# Shaping a minibinder against a Bacteroidales amidase

We begin with a helical minibinder of 84 residues, lying across a surface made mostly of loops on its target, an N-acetylmuramoyl-L-alanine amidase from Bacteroidales.

Here is the target: MNTAVAATTKTHHNHQLITHQPKMQTIRKGSRGGDVATLQHALNLIADGIFGPITNEAVRDFQRSHNLAVDGIVGPKTWAALGIGSSPNPRRIDKIILHCSATPEGEDYTVDQIRQMHLARGFTDIGYHWYITRDGKIHKGRDEAKIGAHTTGQNSYSIGVCYCGGCPPRSVKNWANQGKDTRTAEQRAAIIRLCKELKSRYPSATLHGHNEFANKACPSFIVKNDPDLCAL

And here is the starting binder: MKFTEDQQKFVDLRKEHPKPIYVPENYSEESVELLNSMAKKKGFDSFADLANSDGAKDALDAVYADLFVDNEDLMDKYVKELKK

Predicted starting complex, target first:
């Protein structure tokens, strides 16, 4: 539910929105000048243009209350949080990475159950952005604007999509250590539909499986060999 | 099974700083170096930049994910260590 992600649409408007907005310098304790005075005015300080100890503490208080790094350094992200200068762009997405939940064939798990498994492992939320139950329904995971927790080295610039399954039935000896392509017909259709929508939203993104980046069976098939996915 | 050197450094810094707030001068030089190196691998100039983008809580989660997400046994060990 993060409508602010749409920095791509904002465009607009009124004051300092556009192509010729002033660029604010990165400033810190010891800085002087008009950018410092602008900062001081935004923080309701005396705007003498001298970034001294009082200004430094006010910046640090602002950063703390806005969940920024509390370092006293006013760079583009602190300026944007003050409502001055351009908002940061949404994160760039270069890849869509398919996963399975590594759960036994025939057993369905809700998105909330997967979320609880990830919380128990120390994450702050489900690590995937999208999750697909065995009936083919698509459930939202982590907000697409947030960096995921699904693939070492790839989380920053990717969308993680997980389908429920990927292992043999629980009755199979050592089922948890084996991969099996358990996608239901409904899941296959949902994966295709979702990947097409994501590629429309992120036209430069390429489609991959988790096993391209880690020594794992996940997603328990090879995306490049899949006739419905390899050309997307 | 044992944590790698970087995993152990991350475990140690999270035990020392359990609140998800990033005040760089409160962290050791070694901890800041690890966090910065991980942020650079993610395409940020520093960990402060990552924390400014996503918030400190989510930035720490992102570093945790990069160090641990592909090893379930070590994630379980991490959780147990932090409960001590």
């Amino acid at each position: 539910m993060n409508t602010a992600v749409a920095a791509t649409t904002k465009t607009h408007h009124n004051h300092q929105l556009i192509t010729h907005q002033p660029k604010m310098q990165t400033i810190r304790k010891g800085s002087r000048g008009g950018d410092v005075a602008t900062l001081q005015h935004a923080l309701n300080l005396i705007a003498d243009g001298i970034f001294g100890p009082i200004t430094n503490e006010a910046v640090r208080d602002f950063q703390r209350s806005h969940n920024l790094a509390v370092d006293g350094i006013v760079g583009p992200k602190t300026w944007a949080a003050l409502g001055i200068g351009s908002s940061p762009n949404p994160r760039r997405i270069d890849k869509i990475i398919l996963h399975c939940s590594a759960t036994p064939e025939g057993e369905d798990y809700t998105v909330d159950q997967i979320r609880q498994m990830h919380l128990a492992r120390g994450f702050t939320d489900i690590g995937y952005h999208w999750y697909i139950t065995r009936d083919g329904k698509i459930h939202k995971g982590r907000d697409e604007a947030k960096i995921g927790a699904h693939t070492t080295g790839q989380n920053s610039y990717s969308i993680g999509v997980c389908y429920c399954g990927g292992c043999p039935p629980r009755s199979v000896k050592n089922w948890a250590n084996q991969g099996k392509d358990t996608r239901t017909a409904e899941q296959r259709a949902a994966i295709i539909r979702l990947c097409k929508e994501l590629k429309s939203r992120y036209p430069s993104a390429t489609l991959h499986g988790h096993n391209e980046f880690a020594n794992k069976a996940c997603p328990s098939f090879i995306v490049k060999n899949d006739p419905d996915l390899c050309a997307l | 099974m044992k944590f790698t050197e970087d995993q152990q450094k991350f475990v140690d810094l999270r035990k020392e700083h359990p609140k998800p707030i990033y005040v760089p001068e409160n962290y050791s030089e070694e901890s800041v170096e690890l966090l910065n190196s991980m942020a650079k691998k993610k395409g940020f100039d520093s960990f402060a930049d990552l924390a400014n983008s996503d918030g400190a809580k989510d930035a720490l989660d992102a570093v945790y994910a990069d160090l641990f997400v592909d090893n379930e046994d070590l994630m379980d060990k991490y959780v147990k260590e932090l409960k001590k």

The binder's fourth helix runs along target F123, T124 and I147, and the loop after it reaches target H150 through T152. Its fifth helix gathers around target R121, while an early loop lies beside target V70. All our structures are computed rather than measured, as is every verdict on whether binding rises, falls or holds.

We compare each variant with the best design so far, which we call the parent.

## 1. K42Q

Let's start in the second helix, where binder K42 becomes glutamine. The lysine rests against target I147 and hydrogen-bonds to S156, with its backbone bonding to Y157.

The replacement is predicted to be beneficial, and this variant becomes the parent. Q42 bonds through its backbone to target S156 and Y157, and binder D66 picks up a bond to the backbone of target G153. A shorter, uncharged polar side chain may settle more easily against this loop.

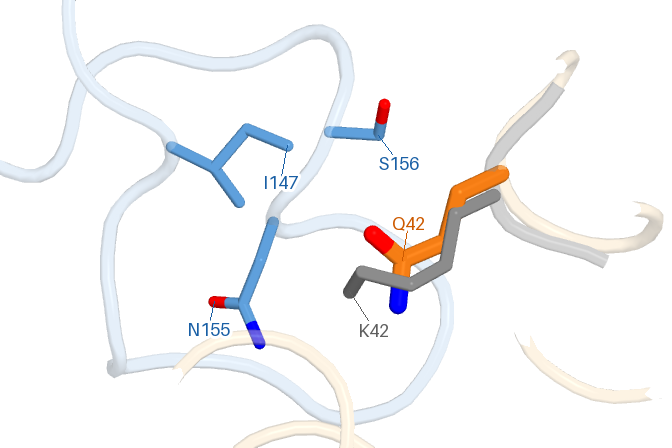
K42Q, with the old side chain in gray, the new one in orange, and target I147, N155 and S156 in blue. Here and below, any dashes link polar atoms that lie close in one sampled model; only those that persist from model to model count as bonds in the text.

## 2. Y22W

Binder Y22 lies against target A69 and pairs backbone to backbone with target V70. What happens with a tryptophan here?

The change is predicted to be neutral, so the parent stays. W22 makes the same contacts, and the larger ring apparently adds nothing to what is partly a main-chain interaction.

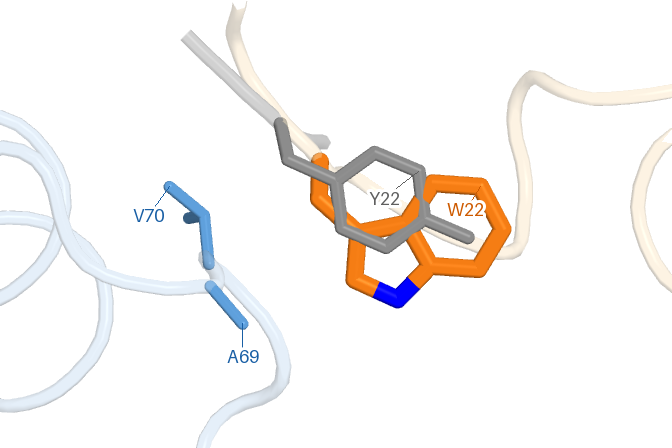
Y22W beside target A69 and V70.

## 3. Q42R and D58E

Now binder Q42, whose backbone bonds to target S156 and Y157, becomes arginine. Alongside it, binder D58, salt-bridged to target K146, becomes glutamate.

Together they are predicted to be strongly deleterious. R42 still reaches the same partners, but E58 gives up the salt bridge, merely touching target K146 while bonding to target N67. Binder A51 and A62 also lose contact with target A69 and I147, respectively. The restored positive charge or the longer acid could be responsible; we can't separate them.

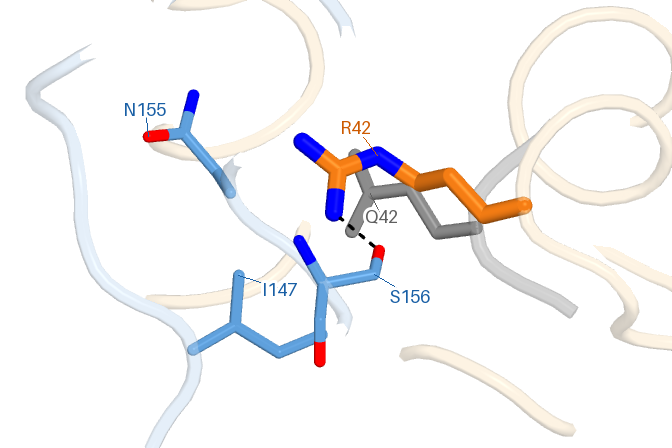
Q42R with target I147, N155 and S156.

## 4. D70S

In the loop after the fourth helix, binder D70 hydrogen-bonds to target H210 and to both the side chain and backbone of T152. Here it becomes serine.

This single replacement is predicted to be strongly deleterious. The binder can no longer be placed reliably, so we have no new contacts to inspect. Serine probably lacks the reach and charge to sustain the carboxylate's network.

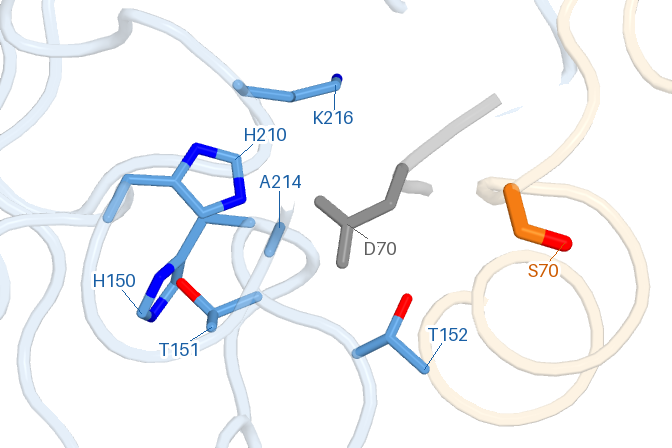
D70S near target H150, T152, H210 and K216.

## 5. A62I and D66S

Both replacements fall in the fourth helix, where binder A62 touches target I147 and binder D66 bonds to the backbone of target G153.

The pair is predicted to be deleterious, and we set it aside. I62 still meets target I147, while S66 finds no stable partner. The cost may come from the lost bond, from crowding by isoleucine, or from both.

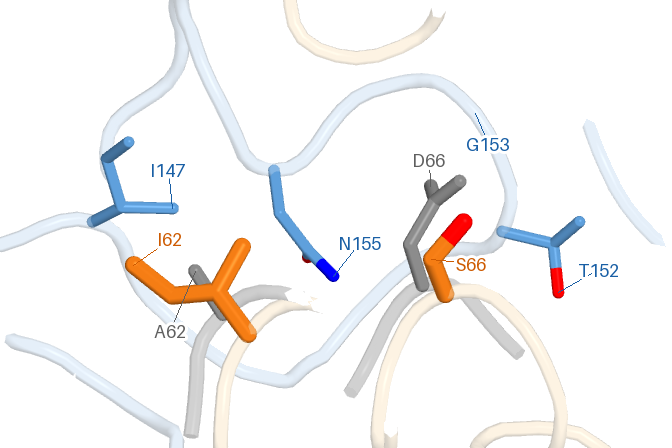
A62I and D66S with target I147, T152, G153 and N155.

## 6. V69D and D70P

Binder V69, nestled among target F123, H150, T151 and T152, becomes aspartate. Its neighbor D70, bonded to target T152 and H210, becomes proline.

The predicted effect is strongly deleterious, and no trustworthy bound arrangement emerges. Plausibly, burying a charge in valine's place is costly, while proline removes the polar side chain and constrains the loop. Their individual shares are unknown.

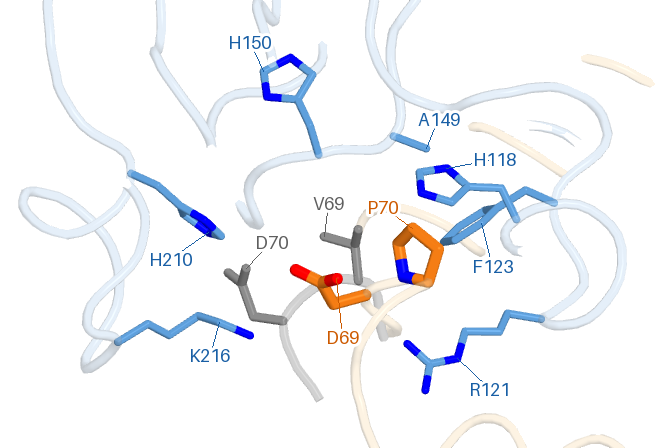
V69D and D70P laid onto the parent's pose, near target F123, H150, H210 and K216.

## 7. L50K

Binder L50, in the third helix, only grazes target I147. Suppose we make it lysine.

That is predicted to be deleterious. K50 is just as marginal a contact, but things change elsewhere: binder Q42 loses its backbone bond to target S156, binder A65 leaves target F123, and binder D66 trades target G153 for N155. Perhaps the leucine helps hold the binder's own helices in position.

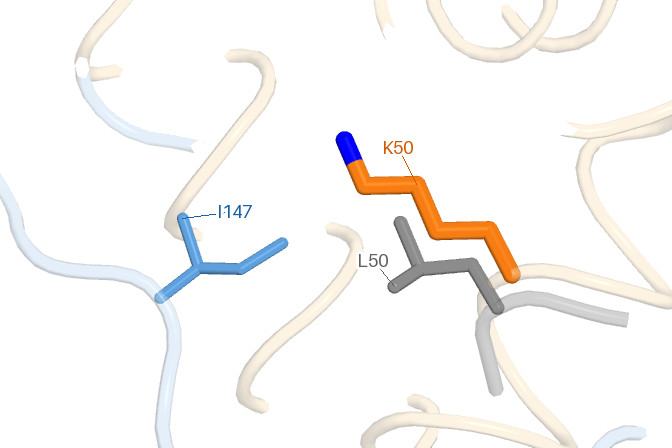
L50K next to target I147.

## 8. Y22F and S53K

Binder Y22, beside target A69 and V70, loses its hydroxyl. In the third helix, binder S53, which just brushes target K77, becomes lysine.

We have a new parent, because the combination is predicted to be beneficial. F22 keeps the tyrosine's contacts, the backbone of K53 bonds to target K77, and binder D70 settles against target T152. The new bond uses the main chain, which suggests a local adjustment in fit, though neither replacement can take the credit alone.

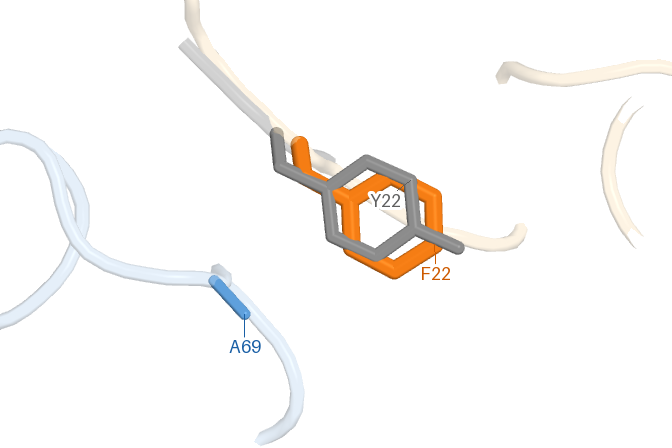
Y22F beside target A69.

## 9. P24N and Y64G

Binder P24, in light contact with target V70, becomes asparagine. Glycine replaces binder Y64, whose ring lies over target R121, G122 and F123 while it bonds to the R121 backbone.

This variant is predicted to be strongly deleterious, and its position on the target is too uncertain to read. Glycine removes a broad aromatic surface and tends to weaken helices, and losing proline may loosen the early loop as well.

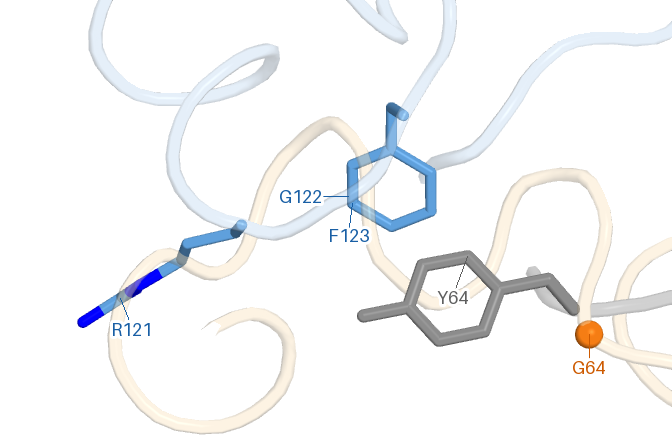
Y64G laid onto the parent's pose, with target R121, G122 and F123.

## 10. Y64F

Now take binder Y64 alone. Phenylalanine retains the ring that covers target R121 through F123 and omits the hydroxyl available for bonding to the R121 backbone.

The change is predicted to be strongly deleterious. F64 still lies against target G122 and F123, but both the bond and the contact with R121 disappear. We can infer that the hydroxyl fastens the ring in place, and that aromatic bulk is not enough.

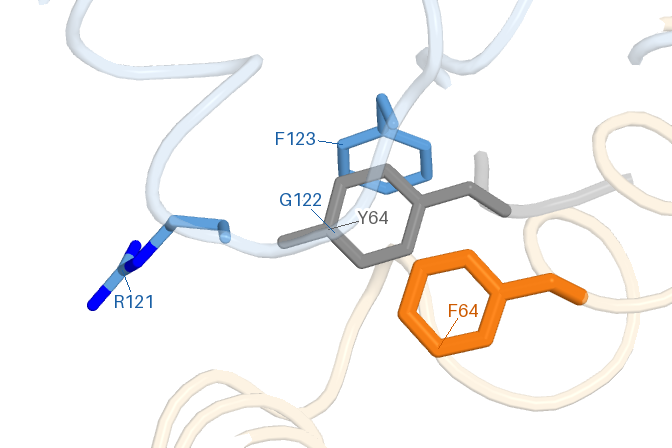
Y64F against target R121, G122 and F123.

## 11. Q42M and V79A

Methionine replaces binder Q42, which in this parent hydrogen-bonds to target S156 and, through its backbone, to Y157. Alanine replaces binder V79, which leans on target R121.

Taken together, they are predicted to be deleterious. M42 is left with a backbone bond to target S156, while A79 still touches target R121. Losing the polar amide may matter, as may the smaller surface of alanine.

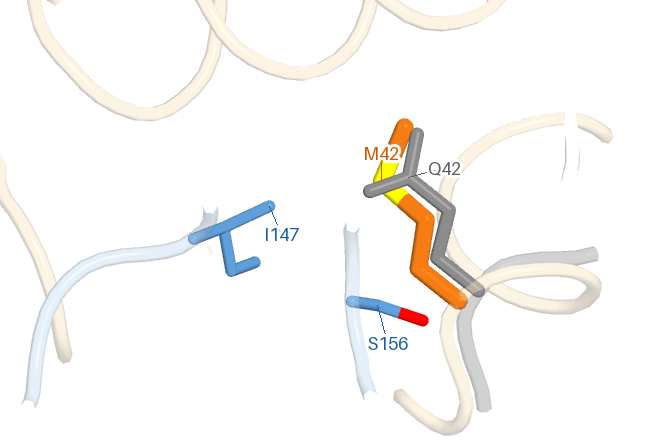
Q42M with target I147 and S156.

## 12. D54Q

Binder D54 sits in the third helix, at the very edge of contact with target K77 and I147. It becomes glutamine.

The replacement is predicted to be beneficial, and we carry it forward. Q54 bonds to the backbones of target A145 and I147, lies against K146 and I147, and bonds to K146 through its own backbone. Binder A56 and K57 also engage target N67. The likely advantage is that glutamine reaches farther and can donate hydrogen bonds, which a carboxylate cannot.

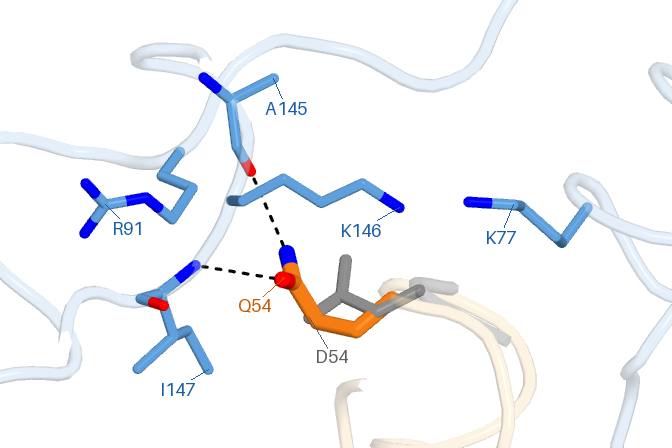
D54Q among target K77, A145, K146 and I147.

## 13. D61S

Binder D61 touches target F123 and T124, hydrogen-bonds to T124, and forms a salt bridge with target R142. What does serine do in its place?

It is predicted to be neutral, and the parent keeps its aspartate. S61 retains only a contact with target T124, so the contacts don't explain this tolerance. Possibly those polar interactions just repay the cost of taking a carboxylate out of water.

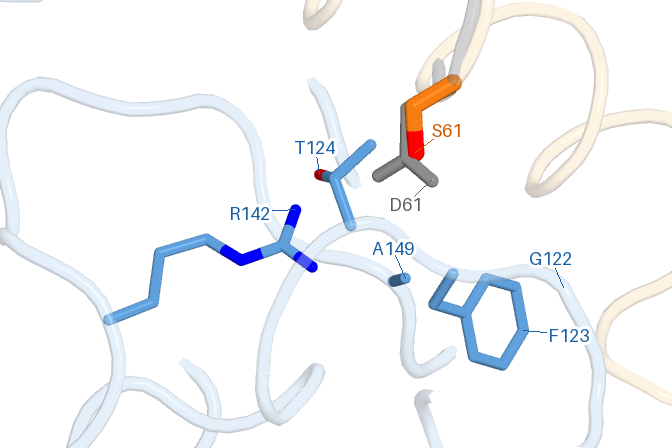
D61S near target F123, T124 and R142.

## 14. F44I

Binder F44, in the loop after the second helix, rests on target I147. We exchange it for isoleucine, another hydrophobic residue.

The exchange is predicted to be strongly deleterious. I44 leaves target I147 and only skims S156 and Y157. The binder shifts, and its F22 and V23 lose their hold on target A69 and V70. The flat ring seems to set an orientation on which distant contacts depend.

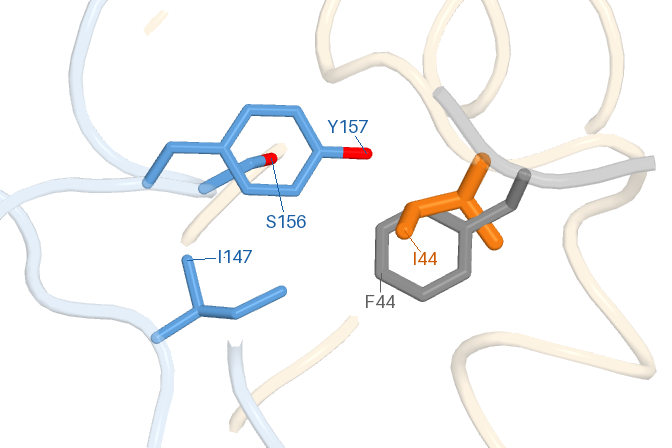
F44I with target I147, S156 and Y157.

## 15. D66Q

We return to binder D66, bonded to the backbone of target G153, and this time it becomes glutamine.

Here the prediction is neutral, leaving the parent unchanged. Q66 makes only glancing contact with target T152 and G153. Elsewhere, contacts come and go: binder V69 gains target A149, for example, while binder A65 loses target F123. The bond to G153 appears dispensable.

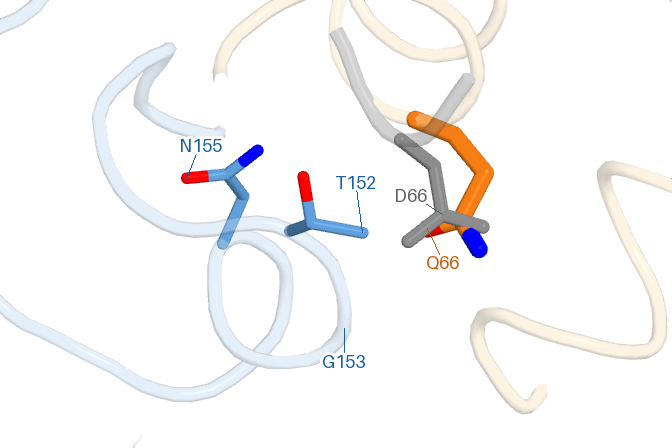
D66Q beside target T152, G153 and N155.

## 16. L50I

Binder L50, with its faint touch on target I147, now becomes isoleucine.

This is predicted to be neutral, so leucine stays. I50 remains peripheral; binder G43 gains a backbone bond to target Y157, while binder A56 and K57 let go of target N67. Set beside L50K, this suggests that hydrophobic character matters here more than exact shape.

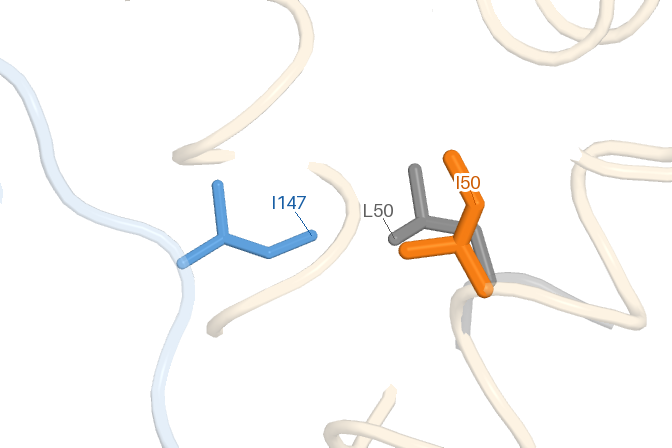
L50I next to target I147.

## 17. D61K

Lysine reverses the charge of binder D61, the partner of target F123, T124 and R142.

The reversal is predicted to be strongly deleterious. K61 touches target T124 and bonds to the G122 backbone, but the salt bridge is gone, and binder Q54 and D58 no longer nestle against target K146. Since serine also loses that bridge and is tolerated, the likelier problem is a long, positive side chain near target R142.

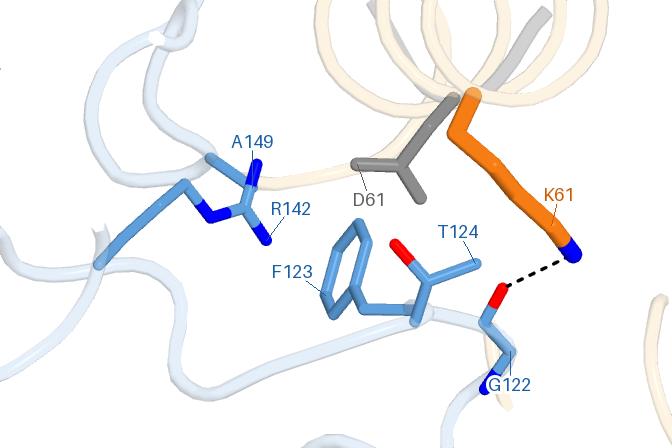
D61K near target G122, T124 and R142.

## What this target wants

Our best design is variant 12, which carries Y22F, K42Q, S53K and D54Q and is predicted to bind far better than the starting design.

Its sequence is: MKFTEDQQKFVDLRKEHPKPIFVPENYSEESVELLNSMAKKQGFDSFADLANKQGAKDALDAVYADLFVDNEDLMDKYVKELKK

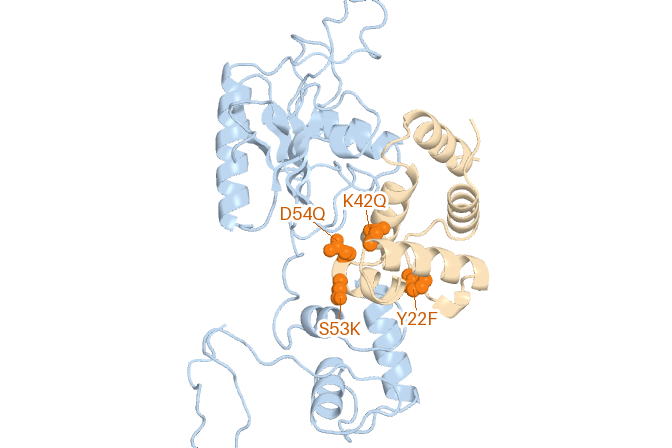
The whole final complex, with the target in pale blue, the binder in pale orange, and side chains that differ from the start as orange spheres.

So what do the predictions favor? Above all, they favor keeping the binder's apparent anchors: a phenylalanine ring at 44 against target I147, a tyrosine with its hydroxyl at 64 beside target R121, and an aspartate at 70 reaching target T152 and H210. Even modest replacements at these positions are predicted to be very costly.

They also favor glutamine at binder positions 42 and 54, where uncharged polar side chains meet the target loops around S156 and A145 through I147. Binder F22 and K53 are supported as a pair. Binder D58 and V69 seem worth keeping, although they are only ever changed alongside other residues.

There is some freedom in the binder too: position 22 accepts another aromatic ring, 50 accepts isoleucine, 61 serine and 66 glutamine. What the predictions tell us to avoid is lysine at 50 or 61, positive charge at 42, and any trimming of the anchors at 44, 64 and 70.